Client: The target is biotin synthase from Aristophania vespae: MTRPLLYFAHGWSYDQSFWQPVIKNLAEFSCHYEEAGYFGASPSCKLPQSPYIAIGHSAGVMNLLKRDLSRCVGLISFNGFARFSSDISYPEGITARVLERMMTKLSQNPEDVISSFRRLCGEDPPALPAHFNQERLIAGLQHLIDEDARLSLLGWDKLLVNIVGSTDPLLPSQKGLQHPCSLQEIWQGGHLLPQTHSTRAARLIRDIANDL

The starting minibinder is: NRLFREIMREFRESDDRDDSEDFIRYYRRLRRRLDRDNDSDNDRLFRIARDMAFIFLFGDDDDYDDFLREFR

Folding the sequences together gives this model.
């Protein structure tokens, strides 16, 4: 019996290193990582060609939902969402005007924007990277404005596990990623559950992988 | 409501940009209070407070003034 691969997708303002606390408890798995290249690393978004479980954090879940997931056997969301920005169909979102201001400030002072955003998420003090790829960070914010994976989520027909933080400063505990067939758990924590609850997250991932 | 007025007062008192770390700490404490109260109005107050936090951290004076005018 062959274990599925694990494919990890980080959110905005982070990189593949986000997953380090989780993967140290998953050594029996072949772990693969999406990399957006926000902080100097080469970008990578090549999905595995063998069966895999996708694990997303925050915007990483929205980005995964827009991909061809034909070989994905299950999706695990930590603090994820299918849409971030507000409009008439989604008044719960953050206004695009504010996200556009973030892009302007990012071009002027990327260190300050990333520091403030990470503190808002609950990383205090933030461990800031040495290098900022402004163009890719701005493109990531543009995705947060433009993308809408709600139709992709509605069409999802495989296992979906939705882990939400009770005190997530970005997402209400009852909202963020809604699907009628999802398994949902609310954990006592914020927006960075894979880091603050890394042992629990690894155990959840292992249990799901063993049951598939 | 009273919690809304507290949020608006804290936002106005933190308008001095050198206090961004203090506002972030207040906002995180506010989120824990909203979770404990489990009030149905808390989702709307949460969204208002989140928008205020983003405007405070990342907006300009025009965004700030526009937001305040919407809550007269």
């Amino acid at each position: 019996m062959t274990r599925p691969l694990l494919y990890f997708a980080h959110g905005w303002s982070y990189d593949q290193s986000f997953w380090q606390p989780v993967i140290k408890n998953l050594a029996e798995f072949s772990c693969h990582y999406e990399e957006a290249g926000y902080f100097g690393a080469s970008p990578s978004c090549k999905l595995p060609q063998s069966p895999y479980i996708a694990i997303g954090h925050s915007a990483g879940v929205m980005n995964l939902l827009k991909r061809d997931l034909s070989r994905c056997v299950g999706l695990i969301s930590f603090n994820g969402f299918a849409r971030f920005s507000s409009d008439i169909s989604y008044p719960e979102g953050i206004t695009a005007r504010v996200l556009e201001r973030m892009m302007t400030k990012l071009s002027q002072n990327p260190e300050d924007v990333i520091s403030s955003f990470r503190r808002l998420c609950g990383e205090d003090p933030p461990a800031l990277p040495a290098h900022f790829n402004q163009e890719r960070l701005i493109a990531g914010l543009q995705h947060l404005i433009d993308e809408d994976a709600r139709l992709s989520l509605l069409g999802w027909d495989k296992l979906l596990v939705n882990i939400v933080g009770s005190t997530d400063p970005l997402l209400p505990s009852q909202k963020g990623l809604q699907h009628p067939c999802s398994l949902q758990e609310i954990w006592q924590g914020g927006h960075l559950l894979p880091q603050t609850h890394s042992t629990r997250a690894a155990r959840l991932i292992r249990d799901i992988a063993n049951d598939l | 409501n009273r919690l809304f007025r507290e949020i608006m007062r804290e936002f106005r008192e933190s308008d001095d940009r050198d206090d961004s770390e203090d506002f972030i700490r207040y906002y995180r404490r506010l989120r824990r209070r909203l979770d404990r109260d489990n009030d149905s109005d808390n989702d709307r107050l949460f969204r208002i407070a989140r928008d205020m936090a983003f405007i405070f951290l990342f907006g300009d004076d025009d965004d700030y003034d526009d937001f305040l005018r919407e809550f007269r």

Consultant: Every structure and binding outcome here is a computed prediction, not a measurement.

Client: The first round puts leucine in place of the binder's Phe46 and glutamine in place of Phe58. Phe46 touches target residues Pro169 to Pro172; Phe58 touches target Met102, Val113, Ser116 and Phe117. Is this a better binder?

Consultant: No, it is predicted to be poorer, with no reliable pose. Glutamine probably suits that largely nonpolar patch badly, though leucine may contribute. The starting design remains the parent.

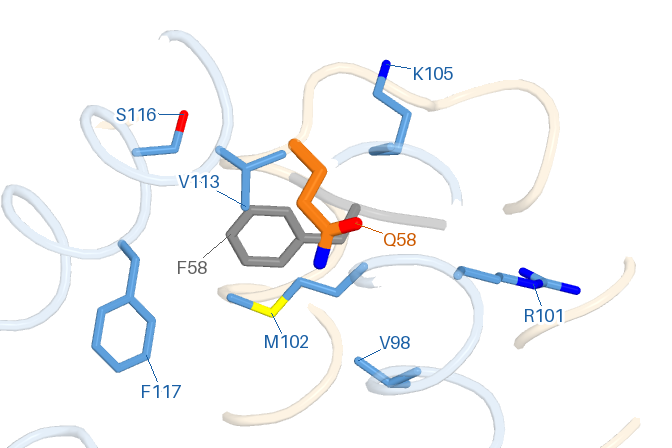
Glutamine in place of Phe58 near target Met102 and Phe117, with old side chains gray, new ones orange and target residues blue. Dashes in these pictures mark polar contacts in a single prediction; only those that persist from model to model count as bonds in the text.

Client: Next come glutamine in place of Ile24, glutamate in place of Phe54 and threonine in place of Phe58. Ile24 meets target Arg119, and Phe54 lies against target Ile94, Val98, Met102, Phe117, Leu120 and Leu170. Is binding unaffected?

Consultant: No, predicted binding drops sharply, and the placement becomes uncertain. Burying a charge among those hydrophobic residues is probably costly, especially with both rings gone.

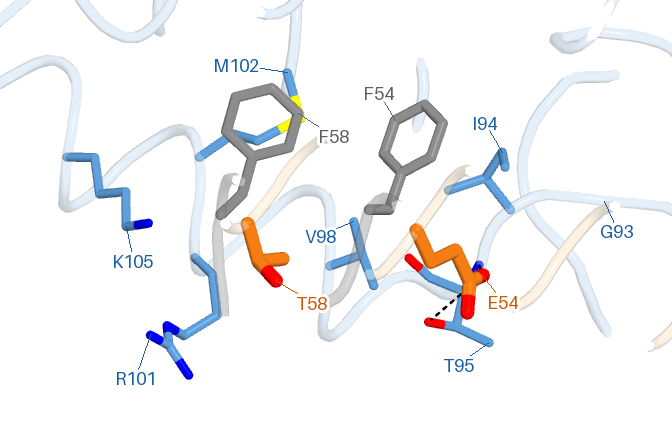
Glutamate in place of Phe54 and threonine in place of Phe58, with target Ile94, Val98 and Met102.

Client: Take valine in place of Arg32, which touches target Thr167, asparagine in place of Asp35, which grazes it, and asparagine in place of Phe58. True or false: this costs binding.

Consultant: True, the model loses binding and finds no dependable pose. Every polar replacement of Phe58 accompanies a loss, suggesting its ring matters, although none is made alone.

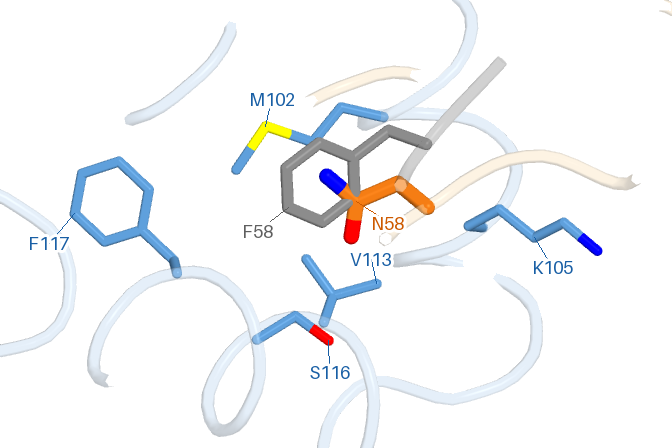
Asparagine in place of Phe58, with target Met102, Val113 and Phe117.

Client: Consider tyrosine in place of Arg47, glutamate in place of Arg50 and glutamine in place of Leu57. Arg47 touches target Glu92, while Arg50 and Leu57 hydrogen-bond to the target, Arg50 at the Glu92 and Leu170 backbone, Leu57 through its own backbone to Lys105. Is binding gained or reduced?

Consultant: Greatly reduced in the prediction, with no settled pose. Glutamate cannot donate hydrogen bonds to backbone carbonyls as arginine can, which may explain much of the loss.

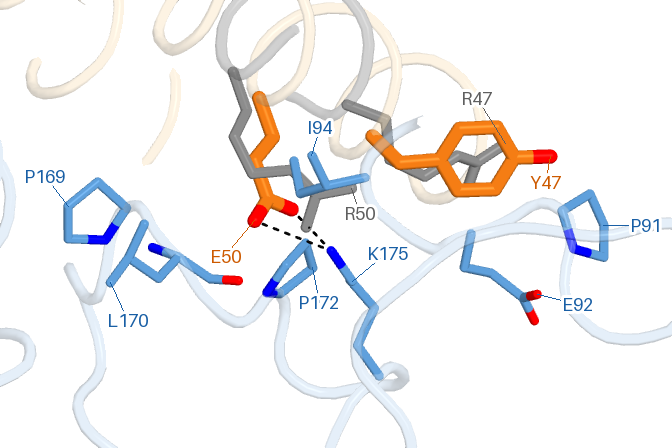
Glutamate in place of Arg50 and tyrosine in place of Arg47, with target Glu92 and Leu170.

Client: Describe binding with threonine in place of Asp35, asparagine in place of Asp43 and tryptophan in place of Gly59. The originals only brush the target, near Thr167, Pro172 and Lys105 respectively.

Consultant: It is modelled as weaker than the parent's, without a trustworthy pose. Such marginal contacts don't explain the result.

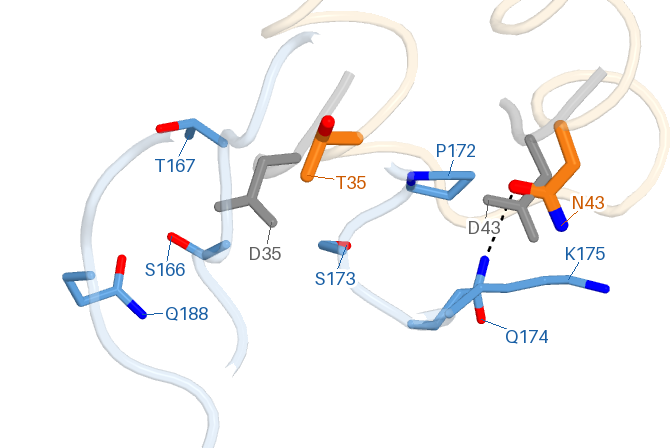
Threonine in place of Asp35 and asparagine in place of Asp43, with target Thr167 and Pro172.

Client: Now aspartate in place of Glu21, phenylalanine in place of Arg31 and tyrosine in place of Arg50. Glu21 forms a salt bridge with target Arg119; Arg31 hydrogen-bonds to the backbone of target Ser166 and Asp168. Does the target get a stronger partner?

Consultant: No, a much weaker one is predicted, and its position is unresolved. Losing Arg50's backbone bonds is again a suspect, though a bulky ring at 31 or a shorter acid at 21 could also hurt.

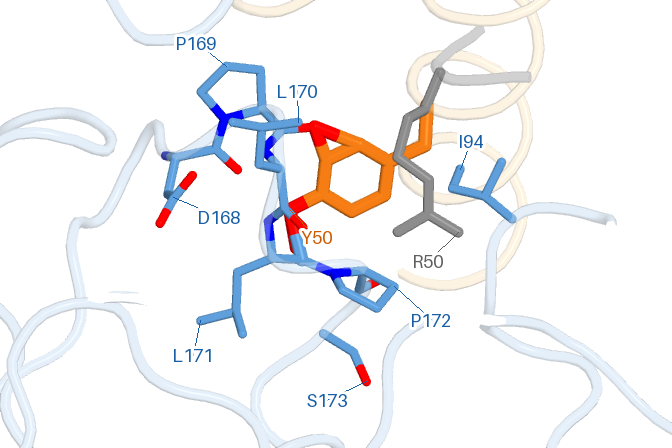
Tyrosine in place of Arg50, with target Ile94, Pro169 and Leu170.

Client: Is the binder better with serine in place of Ile24, valine in place of Phe46 and valine in place of Ile55? The originals contact the target at Arg119, the Pro169 loop and Val98 respectively.

Consultant: No, it is predicted to be about on par, so the parent stays. Ser24 still meets Arg119, Val46 keeps only Pro172, and Val55 hardly reaches Val98. These positions seem to tolerate smaller residues, which points further toward Phe58 in the first round.

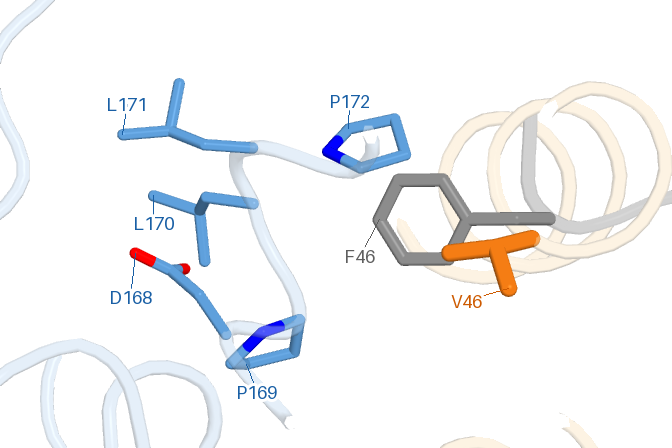
Valine in place of Phe46, with target Pro169 and Pro172.

Client: Next are phenylalanine in place of Tyr27, histidine in place of Arg28 and valine in place of Arg31. Tyr27 touches target Leu120 and hydrogen-bonds to Pro169's backbone. Arg28 bonds to target Arg119's backbone and pairs with Asp124; Arg31 lies along target Ser166 to Pro169. Is binding unaffected?

Consultant: No, predicted binding rises, and this becomes the parent. Phe27 and His28 both rest on target Leu120 and Pro169, His28 bonds to Leu120's backbone, and Val31 covers Thr167 and Pro169. Together, their nonpolar packing apparently outweighs the lost polar contacts.

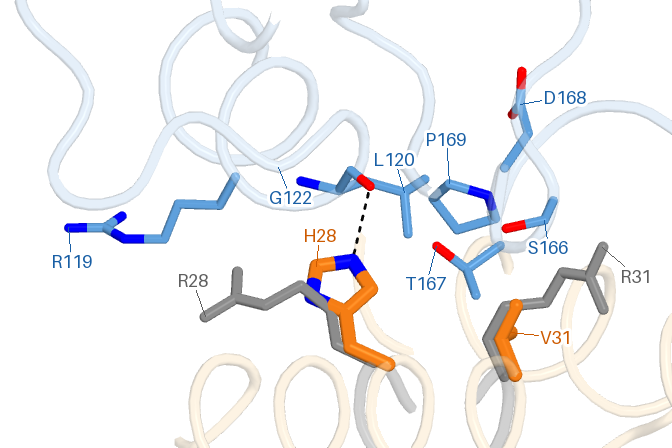
Valine in place of Arg31 and histidine in place of Arg28, with target Leu120, Thr167 and Pro169.

Client: Take glutamate in place of Arg32, beside target Thr167, and leucine in place of Arg47, beside target Glu92. True or false: this costs binding.

Consultant: False; it gains predicted binding, and both replacements carry forward. Glu32 keeps Thr167, while Leu47 touches Glu92 and adds target Pro172. That nonpolar contact may help, as may less positive charge on the binder.

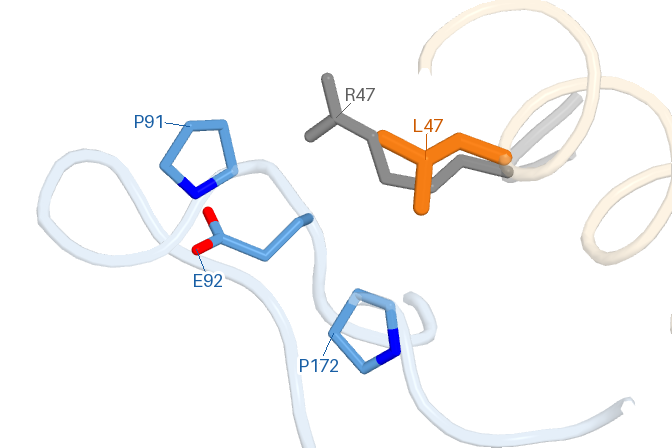
Leucine in place of Arg47, with target Glu92 and Pro172.

Client: Consider phenylalanine in place of His28, arginine in place of Leu47 and glutamate in place of Asp60. His28 bonds to target Leu120's backbone, Leu47 reaches target Pro172, and Asp60 pairs with target Arg101. Is binding gained or reduced?

Consultant: Reduced, by the prediction, so the parent stands. Phe28 adds target Gly122 but cannot make the hydrogen bond, Arg47 loses Pro172, and Glu60 touches Arg101 without a salt bridge. Any of these could be responsible.

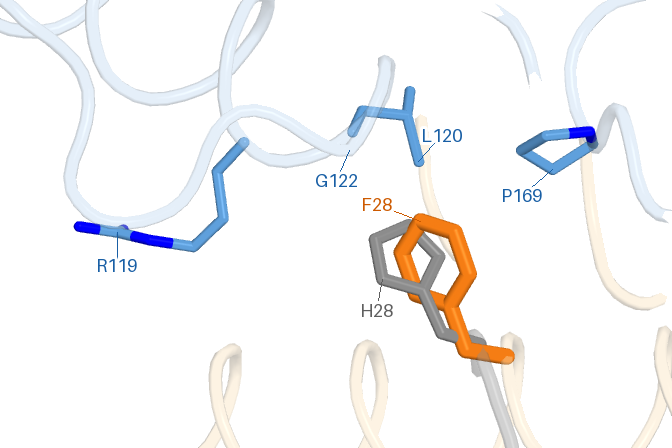
Phenylalanine in place of His28, with target Leu120, Gly122 and Pro169.

Client: Describe binding with isoleucine in place of Asp43, valine in place of Leu57 and histidine in place of Phe71. Leu57 now touches target Leu120; the others make no lasting contact.

Consultant: It is expected to be tighter, making this the new parent. Val57 only skims target Lys105 and Ser116, and Ile43 and His71 stay clear. However, the binder's Ile24 and Phe58 now reach target Leu120, and His28 adds a bond to target Arg119's backbone. Perhaps the smaller valine lets its neighbours settle closer.

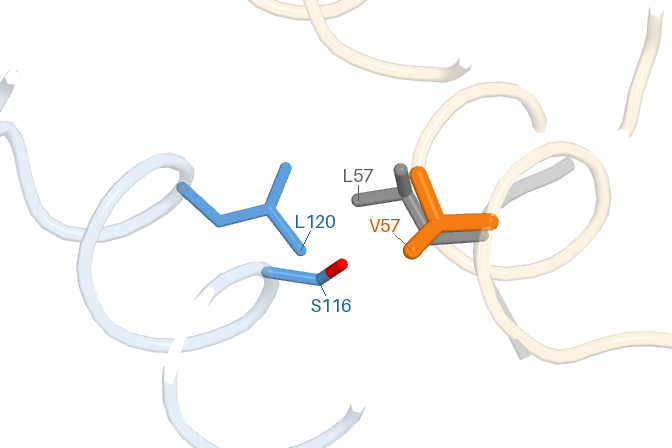
Valine in place of Leu57, with target Ser116 and Leu120.

Client: Now tyrosine in place of Phe27, lysine in place of Arg36 and methionine in place of Phe46. Both rings touch target Pro169, Phe27 also meeting Leu120. Arg36 bonds to the backbone of target Ser166, Asp168 and Leu171. Does the target get a stronger partner?

Consultant: No, a weaker one in the model, and the parent is kept. Tyr27 regains its hydrogen bond but loses Leu120, Lys36 bonds only to Ser166, and Met46 keeps only Pro172. The binder's Val31 also leaves Pro169, so the grip on that loop probably loosens overall.

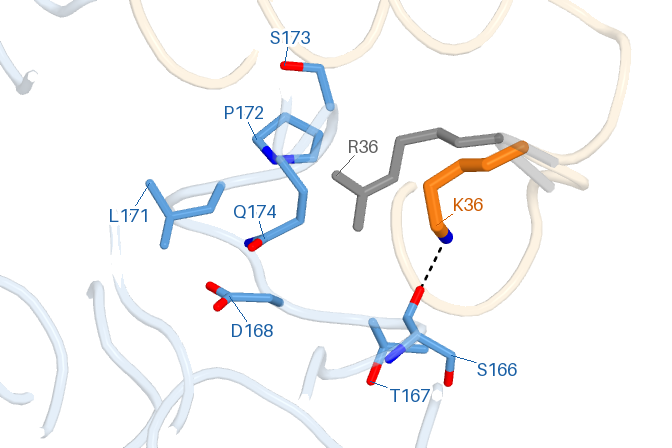
Lysine in place of Arg36, with target Ser166, Asp168 and Leu171.

Client: Is the binder better with glutamine in place of Glu21, which pairs with target Arg119, and tyrosine in place of the loop-bonding Arg36?

Consultant: No, it is predicted to be poorer and is set aside. Gln21 touches Arg119 without the salt bridge. Tyr36 lies along target Pro172 to Gln174 but bonds only to Asp168. The added packing seemingly cannot repay those polar losses.

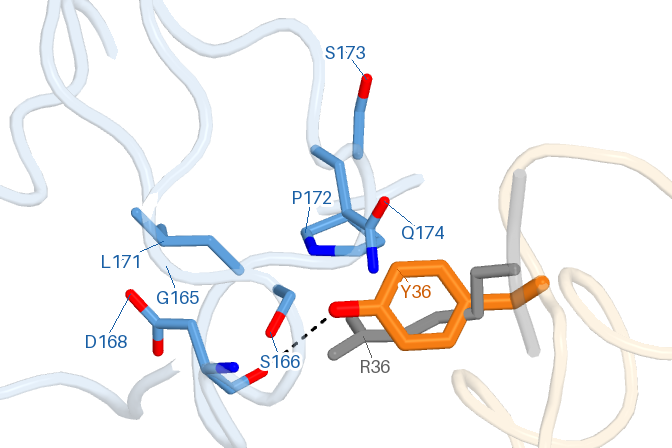
Tyrosine in place of Arg36, with target Asp168, Pro172 and Gln174.

Client: Next are alanine in place of Asp35, proline in place of Ser40 and glutamate in place of Asp62. Asp62 grazes target Arg97; the others have no persistent contact. Is binding unaffected?

Consultant: Yes, essentially unaffected in the prediction, and the parent stays. Ala35 and Glu62 barely reach the target, and Pro40 stays away. The binder's Arg36 loses its bonds to target Asp168 and Leu171, so those may not be essential.

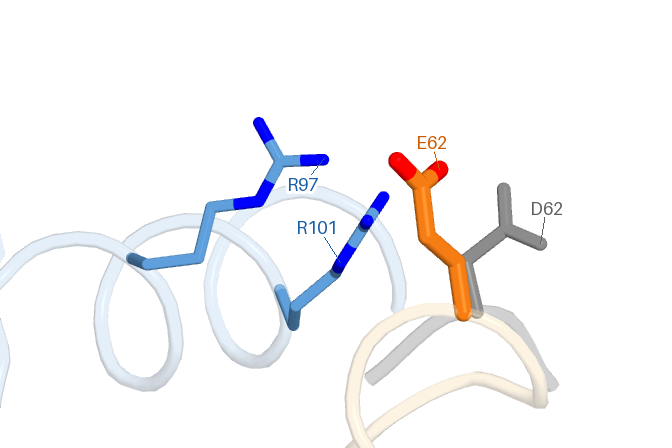
Glutamate in place of Asp62, with target Arg97 and Arg101.

Client: Take threonine in place of Ile24, histidine in place of Arg50 and proline in place of Asp60. Ile24 touches target Arg119 and Leu120, Arg50 bonds to the backbone of target Glu92, Gly93 and Leu170, and Asp60 pairs with target Arg101. True or false: this costs binding.

Consultant: True, much of the predicted binding is lost, along with any clear pose. Histidine is probably too short to bridge those loops as arginine does, though proline could also distort the binder.

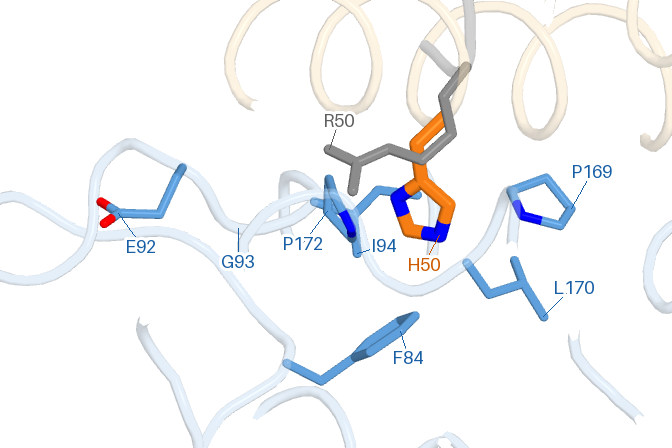
Histidine in place of Arg50, with target Glu92, Gly93 and Leu170.

Client: Which design is best overall?

Consultant: The parent from round eleven, predicted to bind far better than the start, with a confidently modelled interface: NRLFREIMREFRESDDRDDSEDFIRYFHRLVERLDRDNDSDNIRLFLIARDMAFIFVFGDDDDYDDFLREHR

It carries Phe27, His28, Val31, Glu32, Ile43, Leu47, Val57 and His71.

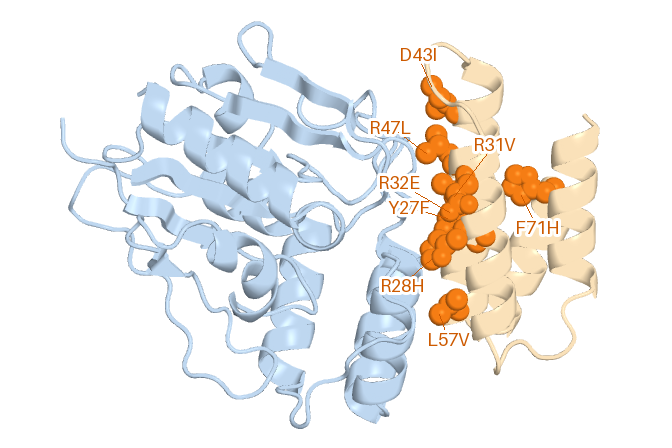
The final complex, with the target pale blue, the binder pale orange and side chains that differ from the start as orange spheres.

Client: What does this target want from a binder?

Consultant: The predictions favor phenylalanines at binder positions 54 and 58, covering the hydrophobic patch around target Met102, Phe117 and Leu120. They favor Arg50 bridging the backbone at target Glu92 and Leu170, and Phe27, His28 and Val31 packing around target Pro169, with histidine also bonding to the backbone near Leu120. At the edges, they favor Arg36 against the Ser166 loop and acids at 21, 60, 63 and 66 facing target Arg119, Arg101 and Arg97.

Since replacements always come in groups, individual credit remains an inference. On that basis, the predictions argue against polar residues at 54 or 58, giving up the salt bridges at 21 or 60, and replacing Arg50, which accompanies a large loss every time.